# Substitutions in a minibinder against a ribonuclease P protein

The target was the protein component of ribonuclease P from Moraxellaceae, part of the enzyme that trims the 5′ ends of precursor tRNAs.

Target sequence: MITDSNTSHPHTSHTYPKAHRLLTAKQFKRVFDMVQFKAHTTHLLAFVVCNDQEQARLGLAITKKKVPTAVARNRLKRRIRENFRLYHNLPAVDMVVIVKQSPNHVADVQLTAEIQLLLQKISKRSCLNVR

Starting minibinder, 63 residues: GGPMSEEDEEELLRLLKELATLSIRLNEYRAMYRKGKASKEQVEDLERMVREAGRDFSNKLRQ

In silico complex, binder last:
């Protein structure tokens, strides 16, 4: 399953409202079917589609092959979600973020900067075709 | 890892679509199984197919 079902549930997840999350396989499938643009950083790839909601929504696809331990996967998910939640002025998009390269040896501060860069690239896109 | 080609990205999308499609079917069959409308074997077959699709997606991602 490429949904959140593969995570240990950290305490901070209760501050991450469901309106900001892609939760179902159908929601993920829509993103993959209707992708409008992609954003790349060194370790991350995002597939992005404009939505008809009032806010951005985030889904994560983090495999055991790229991030082997559940602790590391949960830490990475938490870091991406926190930066997503705090980022101002995201357009109304659904995005699925994939780990395309293992971030095993990336310092936390560098990973945070990479996530912020990813979100910045997405924030520059216009959803002129939404609505 | 090196940069992903557009062909690599399209194949990755194809694998993700397949994984999402199978995940939807698995969810439906798990619900049917809880109601006695599907067999355990049908659920287990779909679980295997989802694992295989997930493995295919993981294997497509670069080293």

The site spanned a target helix bearing Ala25, Lys29 and Phe32, strands bearing Lys38, His40, Phe47 and Ile98, and loops bearing Thr63, Lys65, Lys66 and Lys100. The binder's first helix lay across the helix and strands, while its second helix and tail reached the loops.

All structures and outcomes came from computational prediction, and none was confirmed by experiment. Each candidate was made from, and compared with, the best design so far, called the incumbent. Substitutions always refer to the binder.

## The first helix against the target's helix and strands

The first candidate carried isoleucine in place of Ser23, and the predicted change in binding was a large increase. Serine had only grazed the target's Met1 and Ala25, whereas isoleucine settled against Ala25. A larger nonpolar side chain probably covered that methyl group better. Although the binder's Ser58 and Asn59 lost their contacts with target Lys65, this candidate became the incumbent.

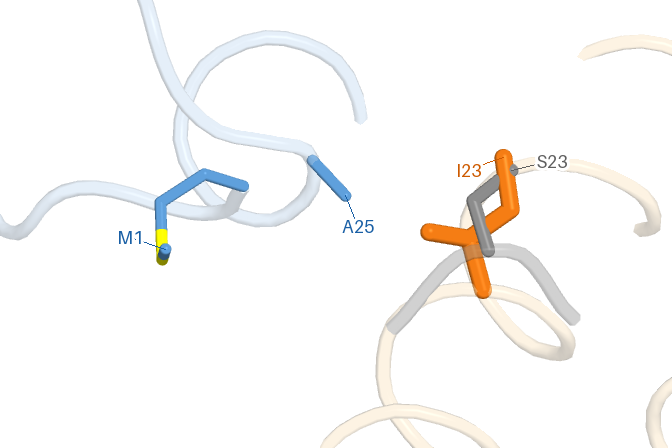
Isoleucine (orange) in place of Ser23 (gray), with target Met1 and Ala25 (blue). Each close-up shows one of several predicted models, with close polar atoms joined by dashes; the text counts only contacts that most of the models share.

With glutamine in place of Glu10 and isoleucine in place of Leu16, the next candidate fell far below the incumbent in predicted binding. Position 10 gave up its salt bridge to target Lys38, and position 16 kept target Phe32 but traded Phe47 for Ile98. Either the missing charge or the altered branching could have been responsible, and neither substitution was kept.

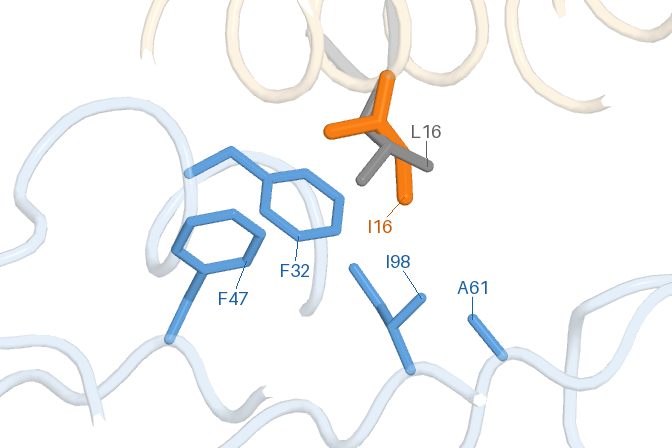
Isoleucine in place of Leu16, with target Phe32, Phe47, Ala61 and Ile98.

Arginine in place of Lys17, together with isoleucine in place of Asn27, seemed to hurt modelled binding. Like lysine, arginine rested on target Phe32, and it added a hydrogen bond to that residue's backbone and a contact with Asp33. Position 27 had no lasting contact in either form. The binder's Arg62 came near the similarly charged target Lys65, but the contacts did not clearly explain the loss.

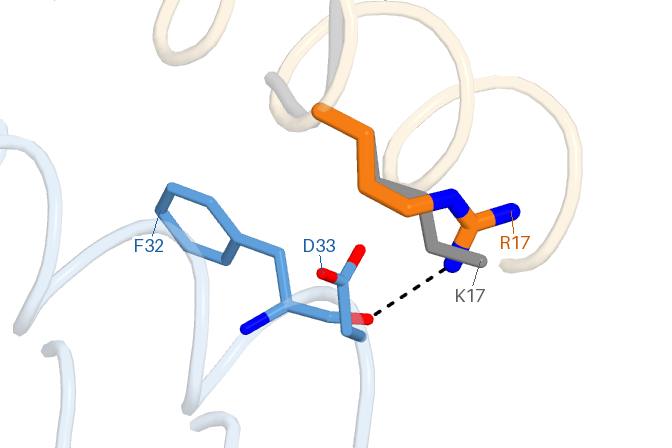
Arginine in place of Lys17, with target Phe32 and Asp33.

For lysine in place of Glu9, the computed effect on binding was a large decrease. Glutamate had formed a salt bridge with target Lys38 and a hydrogen bond with His40. With lysine, the binder could not be placed reliably, probably because a positive charge now faced a positive patch.

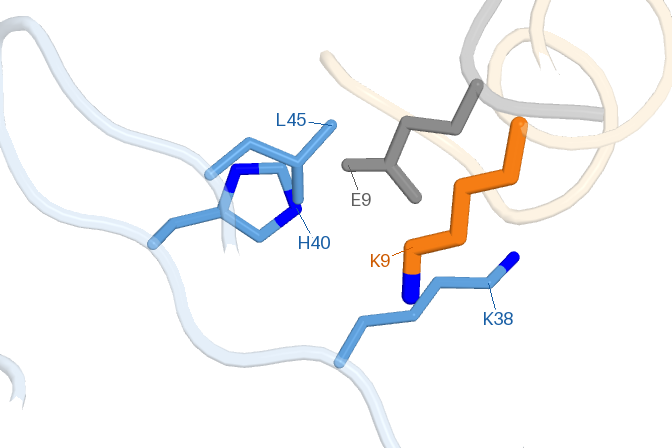
Lysine in place of Glu9, overlaid on the earlier pose, with target Lys38, His40 and Leu45.

## The binder's ends and the target's loops

The candidate with alanine in place of Gln63 roughly matched the incumbent in predicted binding and was not adopted. The terminal glutamine had only brushed target Lys65, Lys66 and Gln101, and alanine made no persistent contact, so there was apparently little to lose.

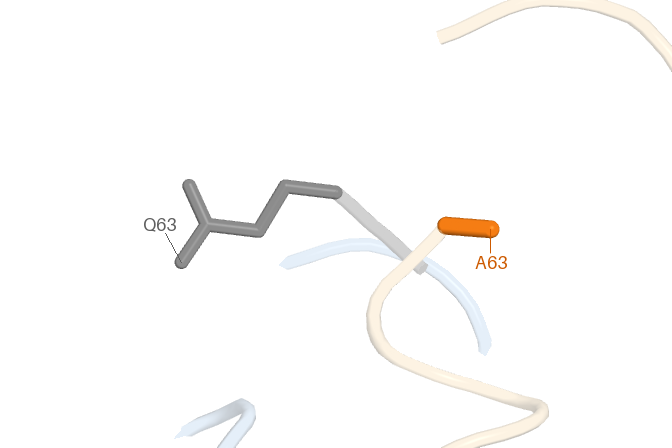
Alanine in place of Gln63, with the earlier binder overlaid on the new pose and no target residue near enough to draw.

Lysine in place of Met4, aspartate in place of Phe57 and glutamine in place of Leu61 together appeared to hurt predicted binding badly. On the target, methionine had touched Lys100, phenylalanine Thr63, and leucine Lys66 and Ile98. None of the polar replacements held a contact, and the binder shifted. The nonpolar residues probably anchored it as a group, though their separate shares remained unknown.

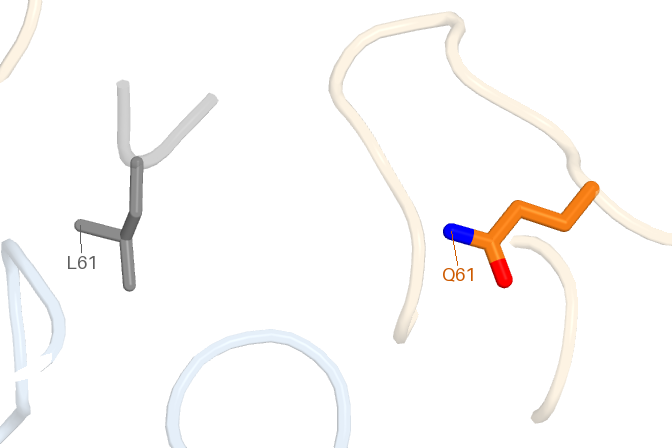
Glutamine in place of Leu61, with the earlier binder overlaid on the new pose and no target residue near enough to draw.

## The surfaces around target Phe32 and Lys38

The next candidate combined tryptophan in place of Glu10, tyrosine in place of Ala20 and valine in place of Ile24, and predicted binding increased. Alanine had touched target Lys29 and Phe32; tyrosine kept both and also reached Ala25 and Phe28. Valine retained isoleucine's target partners, Ala25, Lys26 and Lys29, while tryptophan lay against target Lys38 where there had been a salt bridge. The tyrosine ring plausibly filled spare room along the target helix, but it was not tested alone. All three substitutions were carried forward.

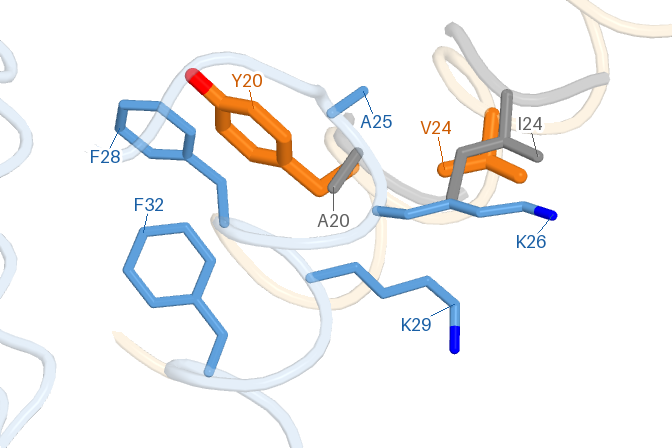
Tyrosine in place of Ala20 and valine in place of Ile24, with target Ala25, Lys26, Phe28, Lys29 and Phe32.

With threonine in place of Glu9, the candidate was predicted to underperform the new incumbent by a wide margin. Glutamate had by now formed salt bridges with both target Lys38 and Lys100 and touched Leu45. The threonine variant had no dependable placement, suggesting that a short neutral side chain could not stand in for the carboxylate.

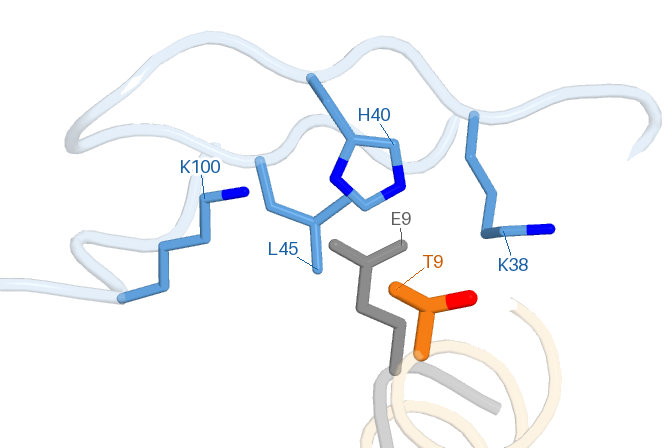
Threonine in place of Glu9, with target Lys38, His40, Leu45 and Lys100.

Valine in place of Leu13, paired with tryptophan in place of Ser58, seemed to do great harm to computed binding. Leucine had spanned target Phe32, Val35 and Phe47, but the shorter valine missed Phe32. Tryptophan met target Lys65 as serine had, while the binder's Phe57 and Leu61 both left target Thr63. Poorer packing in either region could have contributed.

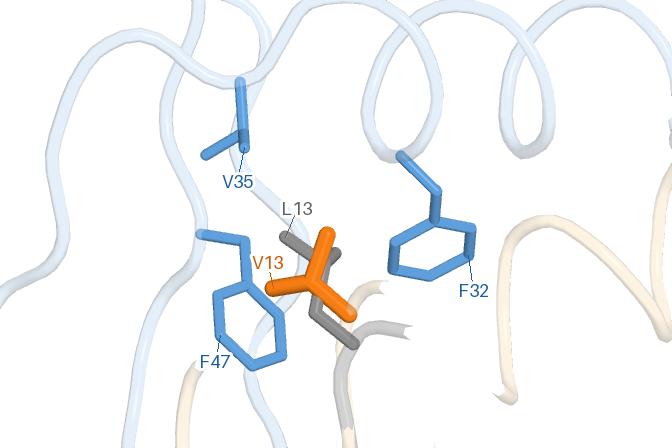
Valine in place of Leu13, with target Phe32, Val35 and Phe47.

For aspartate in place of Glu6, isoleucine in place of Leu13 and leucine in place of Arg62, the predicted change in binding was a decrease. Aspartate preserved a salt bridge to target Lys38, and leucine replaced a like-charge encounter with packing against target Lys65 and Lys66. Isoleucine, like valine before it, failed to reach target Phe32. That repeated loss suggested that β-branched residues fitted position 13 poorly, though neither was tried alone.

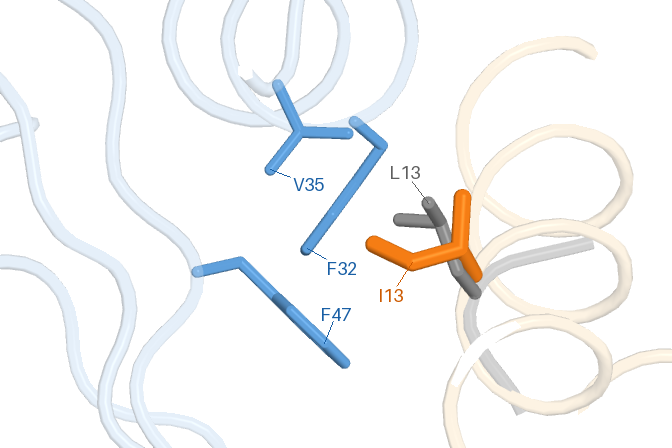
Isoleucine in place of Leu13, with target Phe32, Val35 and Phe47.

Lysine in place of Glu9 was tried on this incumbent too, and the variant trailed it by far in modelled binding. The carboxylate that had paired with target Lys38 and Lys100 was gone, and again no trustworthy pose emerged, consistent with a need for negative charge here.

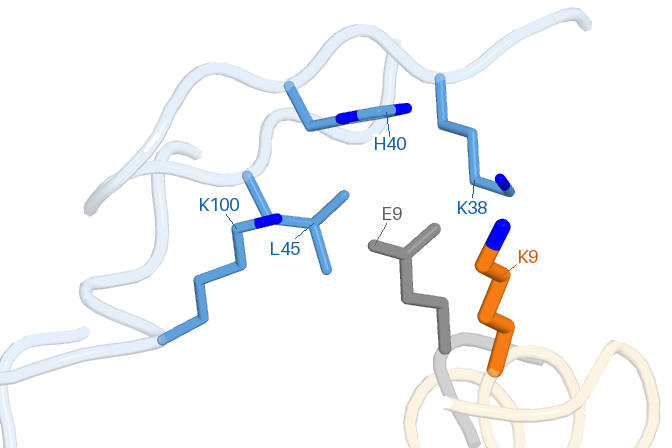
Lysine in place of Glu9, overlaid on the earlier pose, with target Lys38, His40, Leu45 and Lys100.

## The second helix and tail beside target Lys65

Glutamate in place of Ser58 seemed to do almost nothing to predicted binding and was not kept. Serine had touched target Lys65, whereas glutamate lay against target Thr63 and formed no salt bridge despite the nearby lysines.

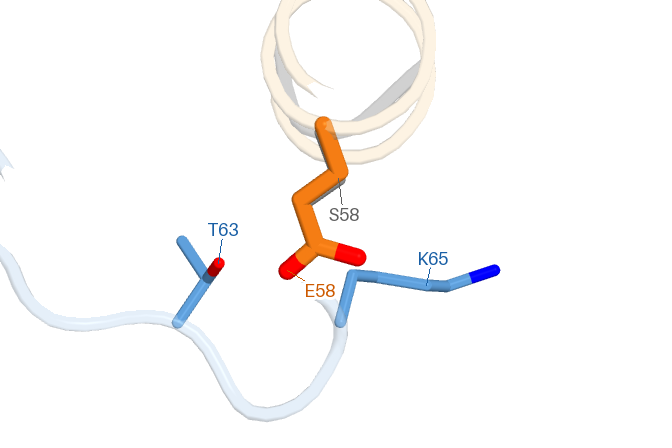
Glutamate in place of Ser58, with target Thr63 and Lys65.

When glutamate in place of Ser58 came with proline in place of Arg62, computed binding increased. Arginine had held its positive charge near target Lys65. Proline instead made a backbone hydrogen bond to target Lys66 and rested against Lys100, while glutamate touched target Thr63 and Lys65. The binder's Leu61 also moved from target Thr63 to Lys100. Since glutamate alone had been neutral, proline probably made the difference, perhaps by relieving repulsion and stiffening the tail. Both substitutions entered the incumbent.

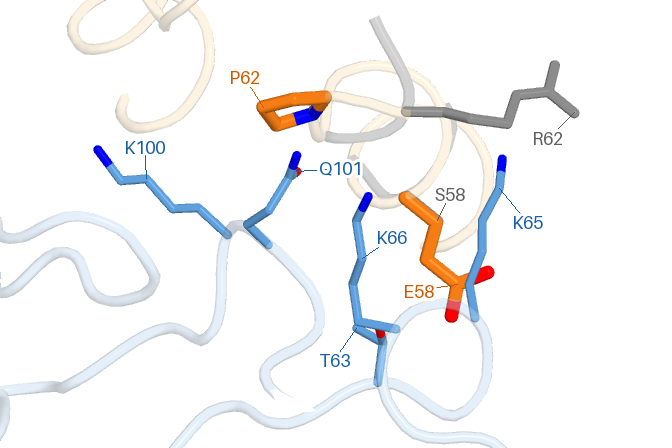
Proline in place of Arg62 and glutamate in place of Ser58, with the earlier binder overlaid on the new pose beside target Thr63, Lys65, Lys66 and Lys100.

A candidate with glutamine in place of Asn59, glycine in place of Pro62 and isoleucine in place of Gln63 underperformed the incumbent in predicted binding. Glycine only skimmed target Lys65 and Lys66, without the hydrogen bond or the Lys100 contact seen with proline. Positions 59 and 63 lost contacts that had been marginal, so a looser tail at position 62 was a likely, though unproven, cause.

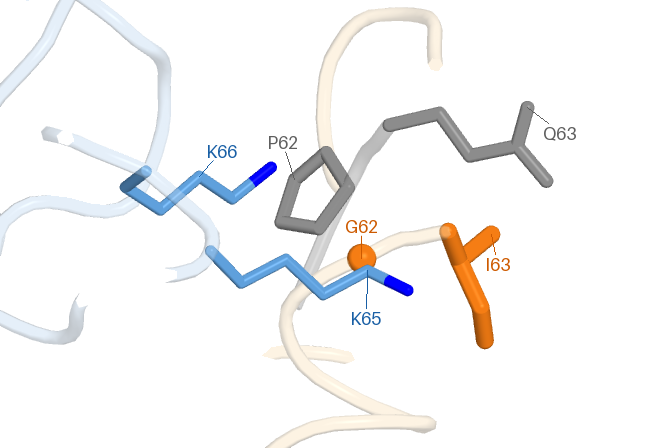
Glycine in place of Pro62 and isoleucine in place of Gln63, with the earlier binder overlaid on the new pose beside target Lys65 and Lys66.

## The nonpolar centre and its rim

Alanine in place of Tyr20, isoleucine in place of Val24 and serine in place of Glu58 restored three starting residues and appeared to hurt modelled binding. Alanine could not reach target Ala25 or Phe28, while position 24 kept its partners. Serine made a backbone hydrogen bond to target Lys65, but the binder's Leu61 and Pro62 left target Lys100. The result supported a role for the tyrosine ring without isolating it.

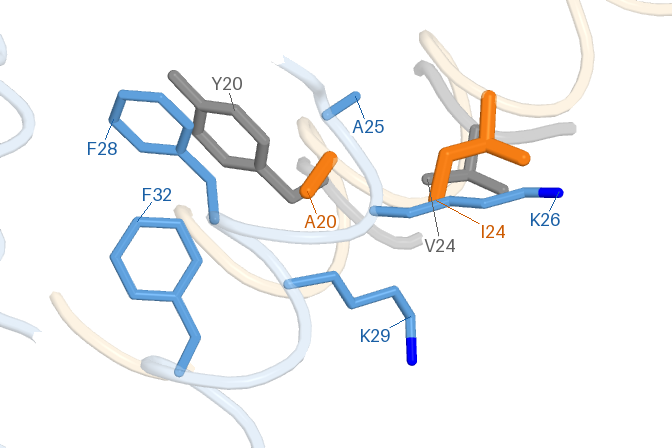
Alanine in place of Tyr20 and isoleucine in place of Val24, with target Ala25, Lys26, Phe28, Lys29 and Phe32.

For phenylalanine in place of Leu16 and asparagine in place of Glu28, the prediction was a large decrease in binding. The ring kept leucine's target partners, Phe32, Phe47 and Ile98, and added target Ile2 and Ala61. Asparagine lost only a glancing contact with target Lys26. Elsewhere, the binder's Glu9 no longer packed against target Lys38, nor its Leu61 against target Lys100. The ring may have been too bulky, touching more of the target while disturbing the wider fit.

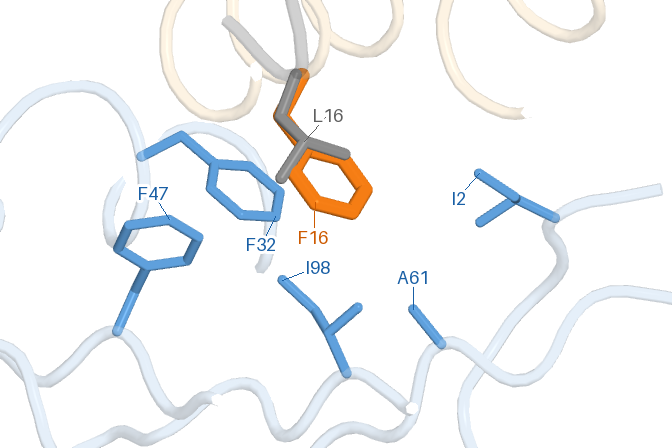
Phenylalanine in place of Leu16, with target Ile2, Phe32, Phe47, Ala61 and Ile98.

With isoleucine in place of Glu58, predicted binding was about level with that of the incumbent, which was retained. Glutamate had touched target Thr63 and Lys65; isoleucine kept Lys65 and added a backbone hydrogen bond to it. Neighbouring contacts were reshuffled, with gains and losses that apparently balanced.

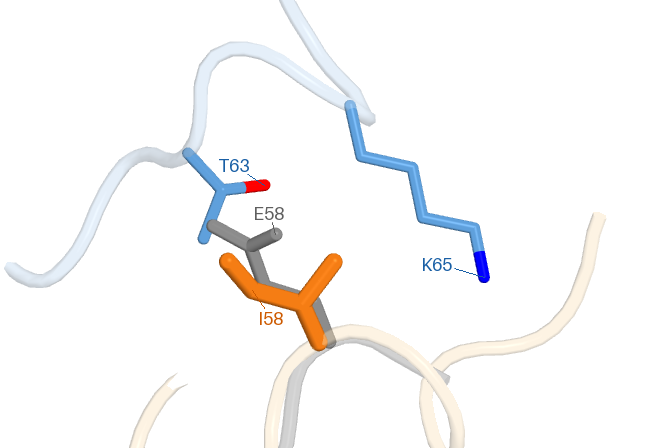
Isoleucine in place of Glu58, with target Thr63 and Lys65.

## The whole interface

The best design was the candidate that introduced Glu58 and Pro62, having inherited Trp10, Tyr20, Ile23 and Val24. Its predicted binding was far better than that of the starting design, and its interface was modelled with confidence.

Final sequence: GGPMSEEDEWELLRLLKELYTLIVRLNEYRAMYRKGKASKEQVEDLERMVREAGRDFENKLPQ

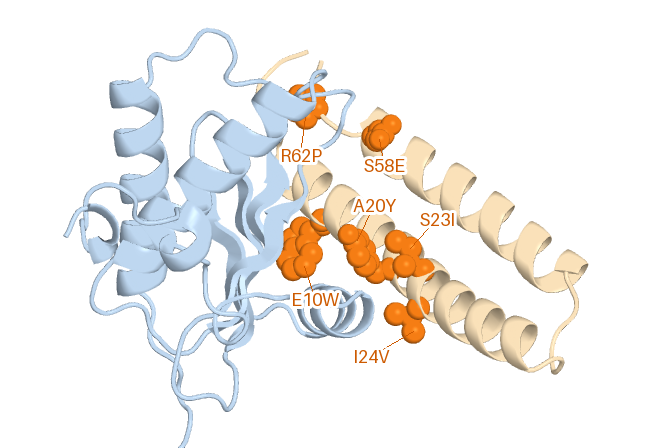
The final complex, with the target in pale blue, the binder in pale orange and the side chains that differ from the start as orange spheres.

The predictions favored a first helix with a closely fitted nonpolar face. Isoleucine at binder position 23, against target Ala25, gave the clearest single gain. Leucines at positions 13 and 16 suited target Phe32 and Phe47, and tyrosine at position 20, beside an aliphatic residue at 24, suited the target helix, although these preferences came from combined substitutions. Candidates with β-branched residues at 13 or 16, or phenylalanine at 16, all fared worse.

Around that face, the predictions favored residues compatible with the target's lysines: glutamate at binder position 9, beside target Lys38 and His40, and proline at position 62, beside target Lys66 and Lys100. Binder positions 58 and 63 tolerated the single substitutions tried. The changes to avoid were neutralizing or reversing the charge at position 9, making positions 4, 57 and 61 polar together, and probably placing arginine or glycine at position 62.